User: A phenylalanine sits on a loop of this target, a tyrosine specific protein phosphatases domain-containing protein from unclassified Euryarchaeota. How does my 87-residue minibinder meet it?

Target: MDEIYTIEDGRVGGRPGPTRLPWDLAVLKAEGFSVIVSFECDRLDPGEIRAAGIEHKMICVDDFTAPTIDQLFEFNEFVDRKIKEGKNVLTHCYAGRGRTGTFLASRLIWRGKPVEDAMKEVRAKILATQGTLAGAIEPVQLAALHHFARALTSRN

Starting binder: MTAEEFKEKAEKLLKEAEETGELEVQIEVMKLLYKYLRNDLDVDIYPEQIKISKAAEAKIENGEDPAEMSLVVEKKVYEFVLEKIEQ

Predicted structure:
Amino acid sequence: MDEIYTIEDGRVGGRPGPTRLPWDLAVLKAEGFSVIVSFECDRLDPGEIRAAGIEHKMICVDDFTAPTIDQLFEFNEFVDRKIKEGKNVLTHCYAGRGRTGTFLASRLIWRGKPVEDAMKEVRAKILATQGTLAGAIEPVQLAALHHFARALTSRN
Amino acid sequence: MTAEEFKEKAEKLLKEAEETGELEVQIEVMKLLYKYLRNDLDVDIYPEQIKISKAAEAKIENGEDPAEMSLVVEKKVYEFVLEKIEQ
């Protein structure tokens, strides 16, 4: 079981990192994921991702910490570009719940969803696929999502 | 880093996080605490972190401010680090 949860009609996904749950990159590509964004960078072999013909981006965030506002903008702008290119994006950290859940909630916020609703949707998908909410969007990460929503409003 | 140096730096950053409400300062607090636990104490905080986070999540669900609860979590993690220093 690959424990992939998705938003945006399956175009953006989250999962555990390959050290926590091994992956088969050929299978992931055949399922439509031609782009991987890694939030966990220490336990990773970027070379294998690129060798599989999958575009790879790293936005490294320490475990249990929050992404910066700039990283949240960077992620969402990058995903906008990949979706326009007709590509699906898979994301991961170590467990696939905290950091990954935060970035996917930010994607929903970027597309107009209120913070509370975005967090609830992502947490529901995590629970449905992994059977646990342990570490799913920590309080500091939720605070970062609120800062992001405010920054997004000011930019517009 | 010595335990004394860590405590002095952590308390300064926690005070700054409280006074400013700045996300970047909160991120620096968490990096310091977790780095010290992992590198200097060799302690896996994951079980305790889940307990602390769960309590904060319950308060957020009851209407508490997520930014305020993030600071509460950071203070509780700091208390945990102090306990481990004494062991």
């Amino acid at each position: 079981m690959d424990e992939i949860y998705t938003i945006e009609d399956g175009r953006v996904g989250g999962r555990p990192g390959p050290t926590r749950l091994p992956w088969d990159l050929a299978v992931l590509k055949a399922e439509g994921f031609s782009v991987i964004v890694s939030f966990e960078c220490d336990r990773l072999d970027p070379g294998e991702i690129r060798a599989a013909g999958i575009e790879h981006k790293m936005i490294c965030v320490d475990d249990f910490t929050a992404p910066t506002i700039d990283q949240l903008f960077e992620f969402n702008e990058f995903v906008d570009r990949k979706i326009k290119e007709g590509k699906n994006v898979l994301t991961h950290c170590y467990a696939g719940r905290g950091r990954t859940g935060t970035f996917l909630a930010s994607r929903l916020i970027w597309r107009g969803k209120p913070v509370e609703d975005a967090m609830k949707e992502v947490r529901a998908k995590i629970l449905a696929t992994q059977g646990t909410l342990a570490g799913a969007i920590e309080p500091v990460q939720l605070a970062a999502l609120h800062h992001f929503a405010r920054a997004l409003t000011s930019r517009n | 880093m010595t335990a004394e140096e860590f405590k002095e730096k952590a308390e300064k950053l926690l005070k700054e996080a409280e006074e400013t409400g700045e996300l970047e300062v909160q991120i620096e607090v968490m990096k310091l605490l977790y780095k010290y636990l992992r590198n200097d104490l060799d302690v896996d905080i994951y079980p305790e972190q889940i307990k602390i986070s769960k309590a904060a999540e319950a308060k957020i669900e009851n209407g508490e401010d997520p930014a305020e609860m993030s600071l509460v979590v950071e203070k509780k993690v700091y208390e945990f680090v102090l306990e481990k220093i004494e062991q």

Advisor: That is target F64, contacted by binder Y34, Y46 and Q49. Elsewhere, binder I60, S70 and V73 lie against target P139. All structures and binding outcomes here are computed, not measured.

User: With the start as the current lead, how is the binder candidate G21N/M30A/Y34T/I52F predicted to compare?

Advisor: Besides Y34's contact, M30 grazes target F64 and T65, G21 grazes target H147, and I52 has no steady partner. Predicted binding is about the same, so the lead stays. A30 rests on target T65 and T34 only brushes the target, while binder I45 settles against target F64, perhaps compensating for the lost ring.

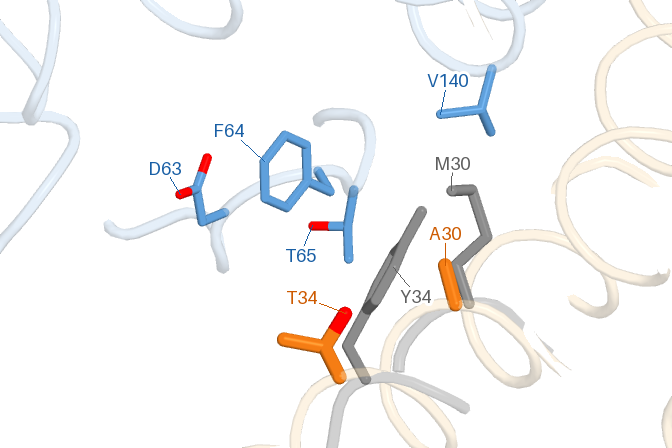
Y34T and M30A near target D63, F64 and T65, with old side chains gray, new ones orange and target residues blue. In every panel, a dashed line is a polar contact in that particular model; a bond that most other predictions lack is treated as absent in the text.

User: True or false: Q26I/I27T/K31Y/S70Y changes predicted binding very little.

Advisor: I27 lies against target A66 and T68, and S70 against target P139 and V140; Q26 and K31 make glancing contacts. False; predicted binding deteriorates sharply. No reliable complex emerges, possibly because tyrosine overfills the serine's space.

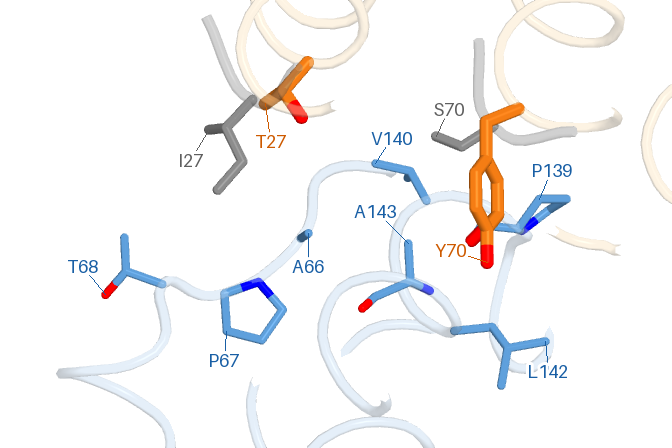
S70Y and I27T with target A66, T68, P139 and V140.

User: What does Q26H/Y34F/K59Q/P66G do?

Advisor: P66, in helix 4, contacts target L142 and H146, Y34 meets target F64, Q26 grazes target V140, and K59 has no steady contact. The mutations greatly weaken predicted binding, leaving the placement uncertain. Glycine may loosen the helix and remove packing, though its effect isn't isolated.

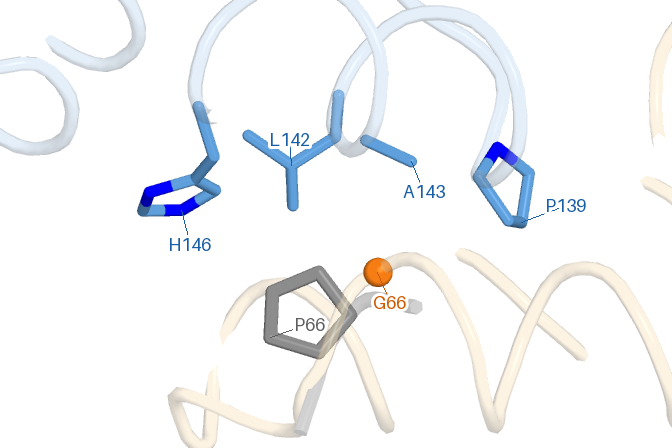
P66G beside target L142, A143 and H146.

User: Would I45F/Q49K/E74L be expected to bind more weakly than the current lead, or more strongly?

Advisor: Q49 presses on target F64, loop residue I45 brushes it, and E74 brushes target V140. Much more weakly, the prediction says. There is no trustworthy arrangement to inspect, but added bulk and charge may suit the target's phenyl ring poorly.

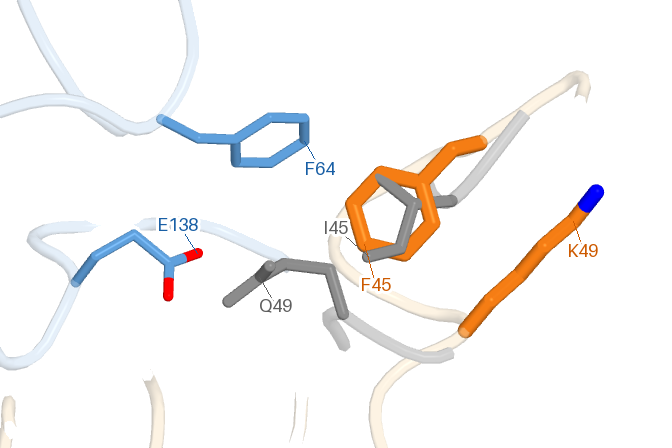
Q49K and I45F overlaid on the lead's pose, near target F64 and E138.

User: Is modelled binding worse or better with L23T/E24Q/Q49V/P66K?

Advisor: L23, in helix 2, nestles against target I69, A144 and H147, and E24 skims target T68. Q49 meets target F64, and P66 target L142 and H146. Modelled binding is far worse, with no dependable docking. Polar replacements at 23 and 66 plausibly spoil nonpolar packing.

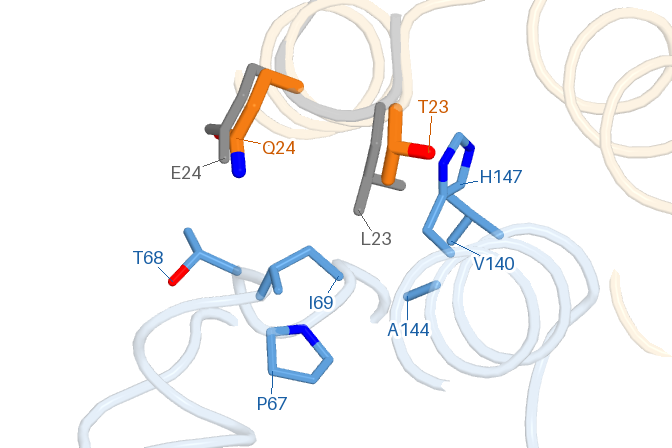
L23T and E24Q overlaid on the lead's pose, near target T68, I69, A144 and H147.

User: What's the verdict on E24M/K31W/E57G/E74D?

Advisor: E57, in helix 3, forms a salt bridge with target R123. K31 grazes target D62 and T65, and the other two also touch lightly. Unfavorable: much weaker predicted binding. Without a credible complex, a bulky tryptophan and a helix-loosening glycine are only suspects.

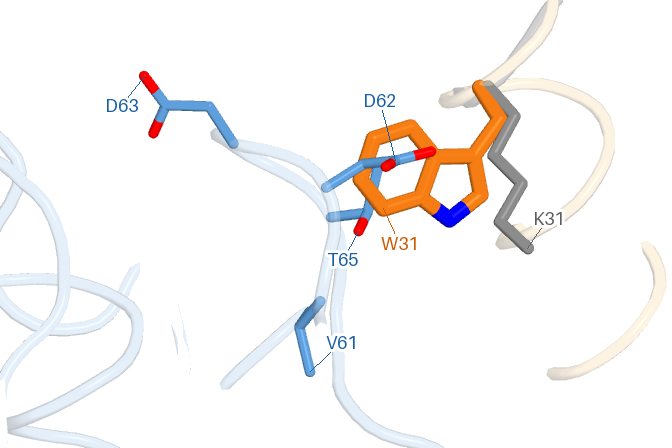
K31W overlaid on the lead's pose, near target D62, D63 and T65.

User: Describe how G21F/M30W/Y34I compares with the current lead.

Advisor: G21 skims target H147, M30 skims target F64 and T65, and Y34 leans on that same phenylalanine. This candidate is predicted to bind far more weakly. Its position is unresolved; tryptophan may be too large where alanine was tolerated.

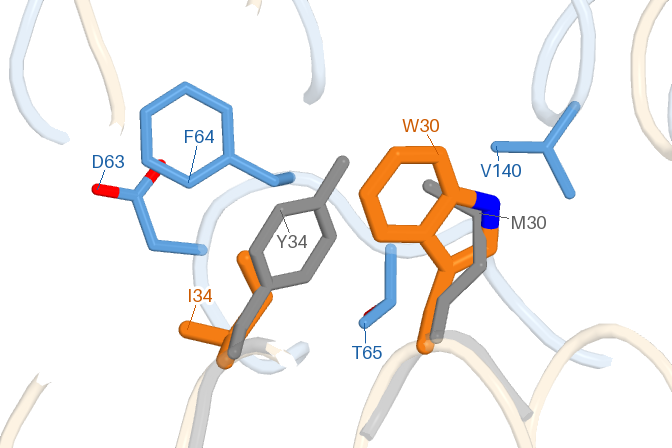
M30W and Y34I beside target D63, F64 and T65.

User: True or false: E24D/M30V/E57Q/M69F makes little difference.

Advisor: E57 pairs with target R123, while E24, M30 and M69 have only slight contacts, the last with target P139. False; computed binding deteriorates greatly. Glutamine cannot keep the salt bridge, but with several mutations and no reliable structure, the cause stays open.

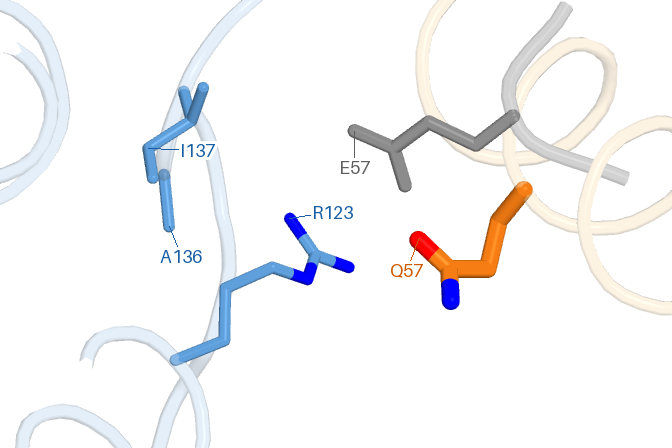
E57Q overlaid on the lead's pose, near target R123, A136 and I137.

User: What does I27L/Y34F/E57W/V73F do?

Advisor: I27 touches target A66 and T68; the others meet target F64, R123 and P139, respectively. It weakens predicted binding. W57 spreads over target M119, R123, I137 and L142 and hydrogen-bonds to the I137 backbone. However, the salt bridge and packing on target T68 and V140 disappear, which may outweigh those gains.

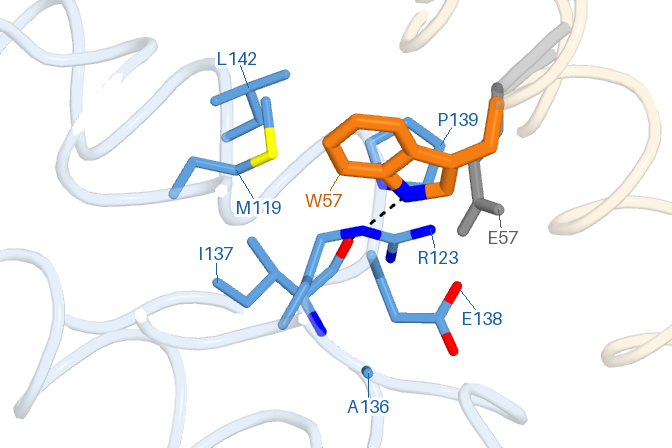
E57W among target M119, R123, I137 and L142.

User: Should Y34I/S70F bind more weakly or more strongly in the predictions?

Advisor: Y34 sits on target F64, and S70 on target P139 and V140. Far more weakly, most likely, and no convincing fit is predicted. Both aromatic replacements at 70 accompany steep losses, suggesting crowding, although the same pattern holds for Y34I.

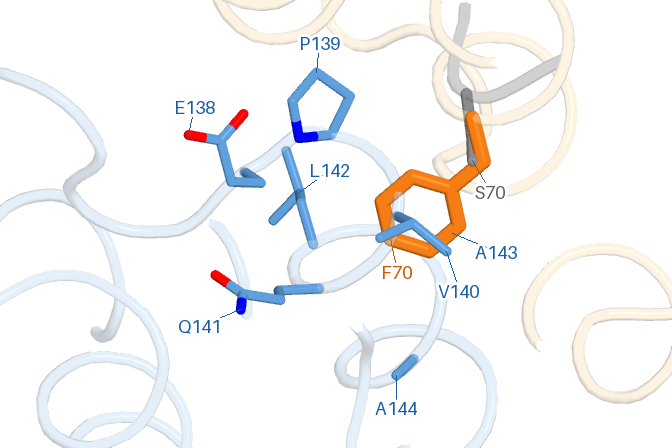
S70F overlaid on the lead's pose, near target P139, V140 and A143.

User: Is predicted binding worse or better with I45L/E57I/P66A?

Advisor: I45 grazes target F64, E57 bridges to target R123, and P66 contacts target L142 and H146. Predicted binding is better, and this becomes the current lead. L45 now packs against target F64, I57 against target P139, and A66 against target L142 and A143. Binder K35 also gains a salt bridge to target D62. Improved nonpolar fit may more than repay the lost charge pair, though no single mutation can claim the credit.

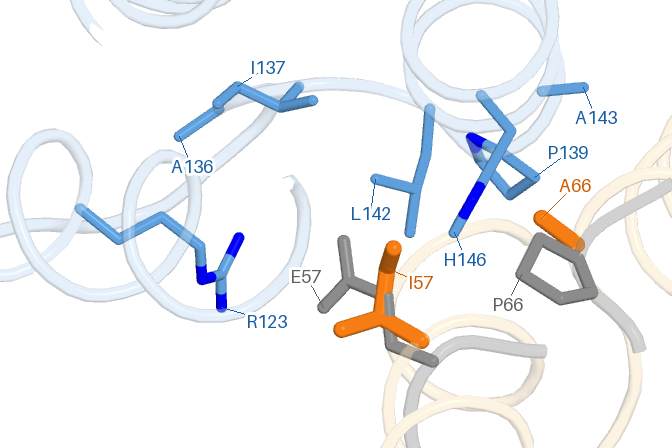
P66A and E57I with target R123, P139, L142 and A143.

User: What's the verdict on Q49F/I57E?

Advisor: In the new lead, Q49 touches target F64 and hydrogen-bonds to target E138, while I57 covers target P139. Unfavorable: weaker predicted binding. F49 contacts target F64 and E138, but E57 sits near that glutamate without regaining its salt bridge. Repulsion may contribute, as may binder Y46 losing its hydrogen bond to target R97.

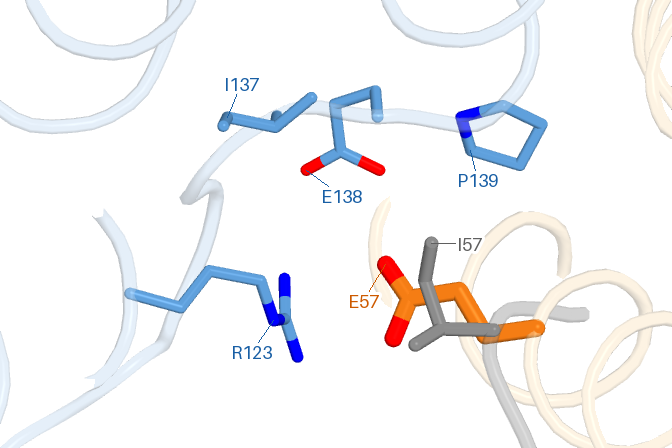
I57E near target R123, E138 and P139.

User: How does M30S/Y34S/M69Q/E74Q compare with the current lead?

Advisor: Y34 rests on target D63 and F64, M30 brushes target F64 and T65, M69 brushes target P139, and E74 has no steady partner. The candidate is predicted to bind more tightly and takes the lead. S30 fits against target T65, while the other new residues touch only lightly. Smaller side chains may accommodate this target loop better, but the contacts explain little.

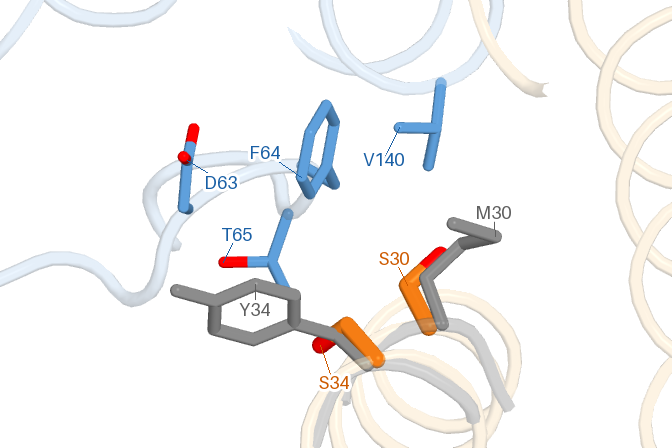
Y34S and M30S beside target D63, F64 and T65.

User: True or false: L45Y/S53G/A56D/V73A hardly changes predicted binding.

Advisor: L45 contacts target F64, S53 hydrogen-bonds to target E138, and A56 and V73 skim target P139. False; predicted binding falls steeply, with no settled placement. Losing the serine hydroxyl and adding an acid near target E138 could both hurt.

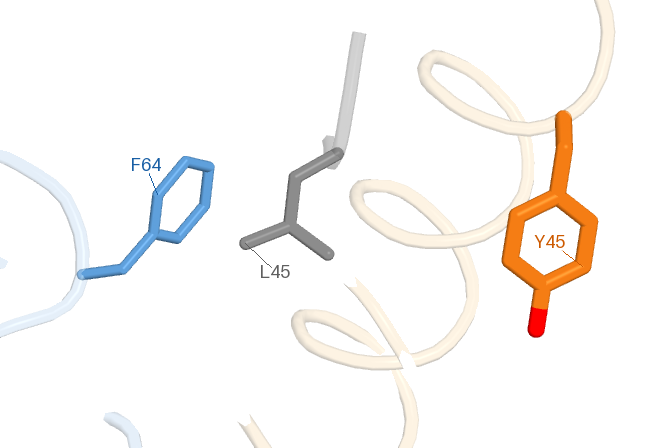
L45Y overlaid on the lead's pose, beside target F64.

User: What does I27F/K31I/Y46M/I60E do?

Advisor: I27 meets target A66 and T68, K31 target T65, and I60 target P139 and L142. Y46 touches target F64 and hydrogen-bonds to target R97 and the A134 backbone. The mutations greatly weaken modelled binding. The geometry is uncertain, but methionine lacks tyrosine's hydroxyl, and glutamate probably suits a nonpolar patch badly.

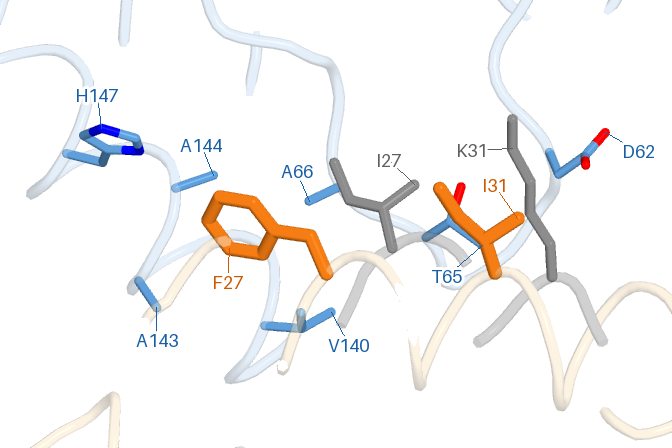
I27F and K31I with target D62, T65 and A66.

User: Would D42N/Q49I be expected to bind more weakly or more strongly?

Advisor: Binder D42, in a loop, has no steady contact; Q49 touches target F64 and hydrogen-bonds to target E138. More strongly, by the prediction, making this the current lead. I49 lies against target F64, A134 and E138. Binder Y46 switches its hydrogen bond from target R97 to D63 and gains contact with target Y94. Since N42 still has no partner, isoleucine's broader packing is the likelier cause, though it isn't tested alone.

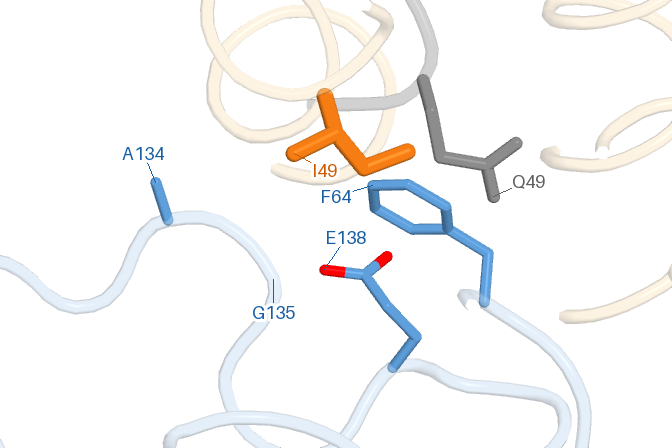
Q49I among target F64, A134, G135 and E138.

User: Which design comes out best overall?

Advisor: This one, carrying M30S/Y34S/D42N/I45L/Q49I/E57I/P66A/M69Q/E74Q. It is predicted to bind far better than the start, with a confidently modelled interface.

Final binder: MTAEEFKEKAEKLLKEAEETGELEVQIEVSKLLSKYLRNDLNVDLYPEIIKISKAAIAKIENGEDAAEQSLVVQKKVYEFVLEKIEQ

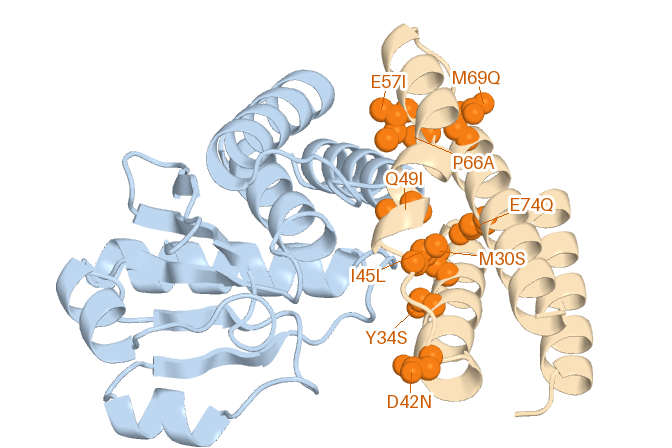
The whole final complex, with the target pale blue, the binder pale orange and mutated side chains as orange spheres.

User: What does this target want from a binder?

Advisor: The predictions favor nonpolar packing at two patches. Around target F64, they favor binder L45 and I49 alongside Y46, which offers both a ring and a hydrogen bond. Along target P139 to H147, they favor aliphatic binder L23, I57, I60 and V73, with small A66 and S70.

Binder I27 covers target A66, and small serines at 30 and 34 suit the same target loop. Polar links complete the modelled interface: binder S53 to target E138, binder K35 to target D62, and binder R38 to target D42.

The predictions disfavor candidates with aromatics at binder positions 30, 31 or 70, glycine in the contacting helices, or charges at 49, 60 or 66. Those mutations all come in combinations, so each warning is an inference.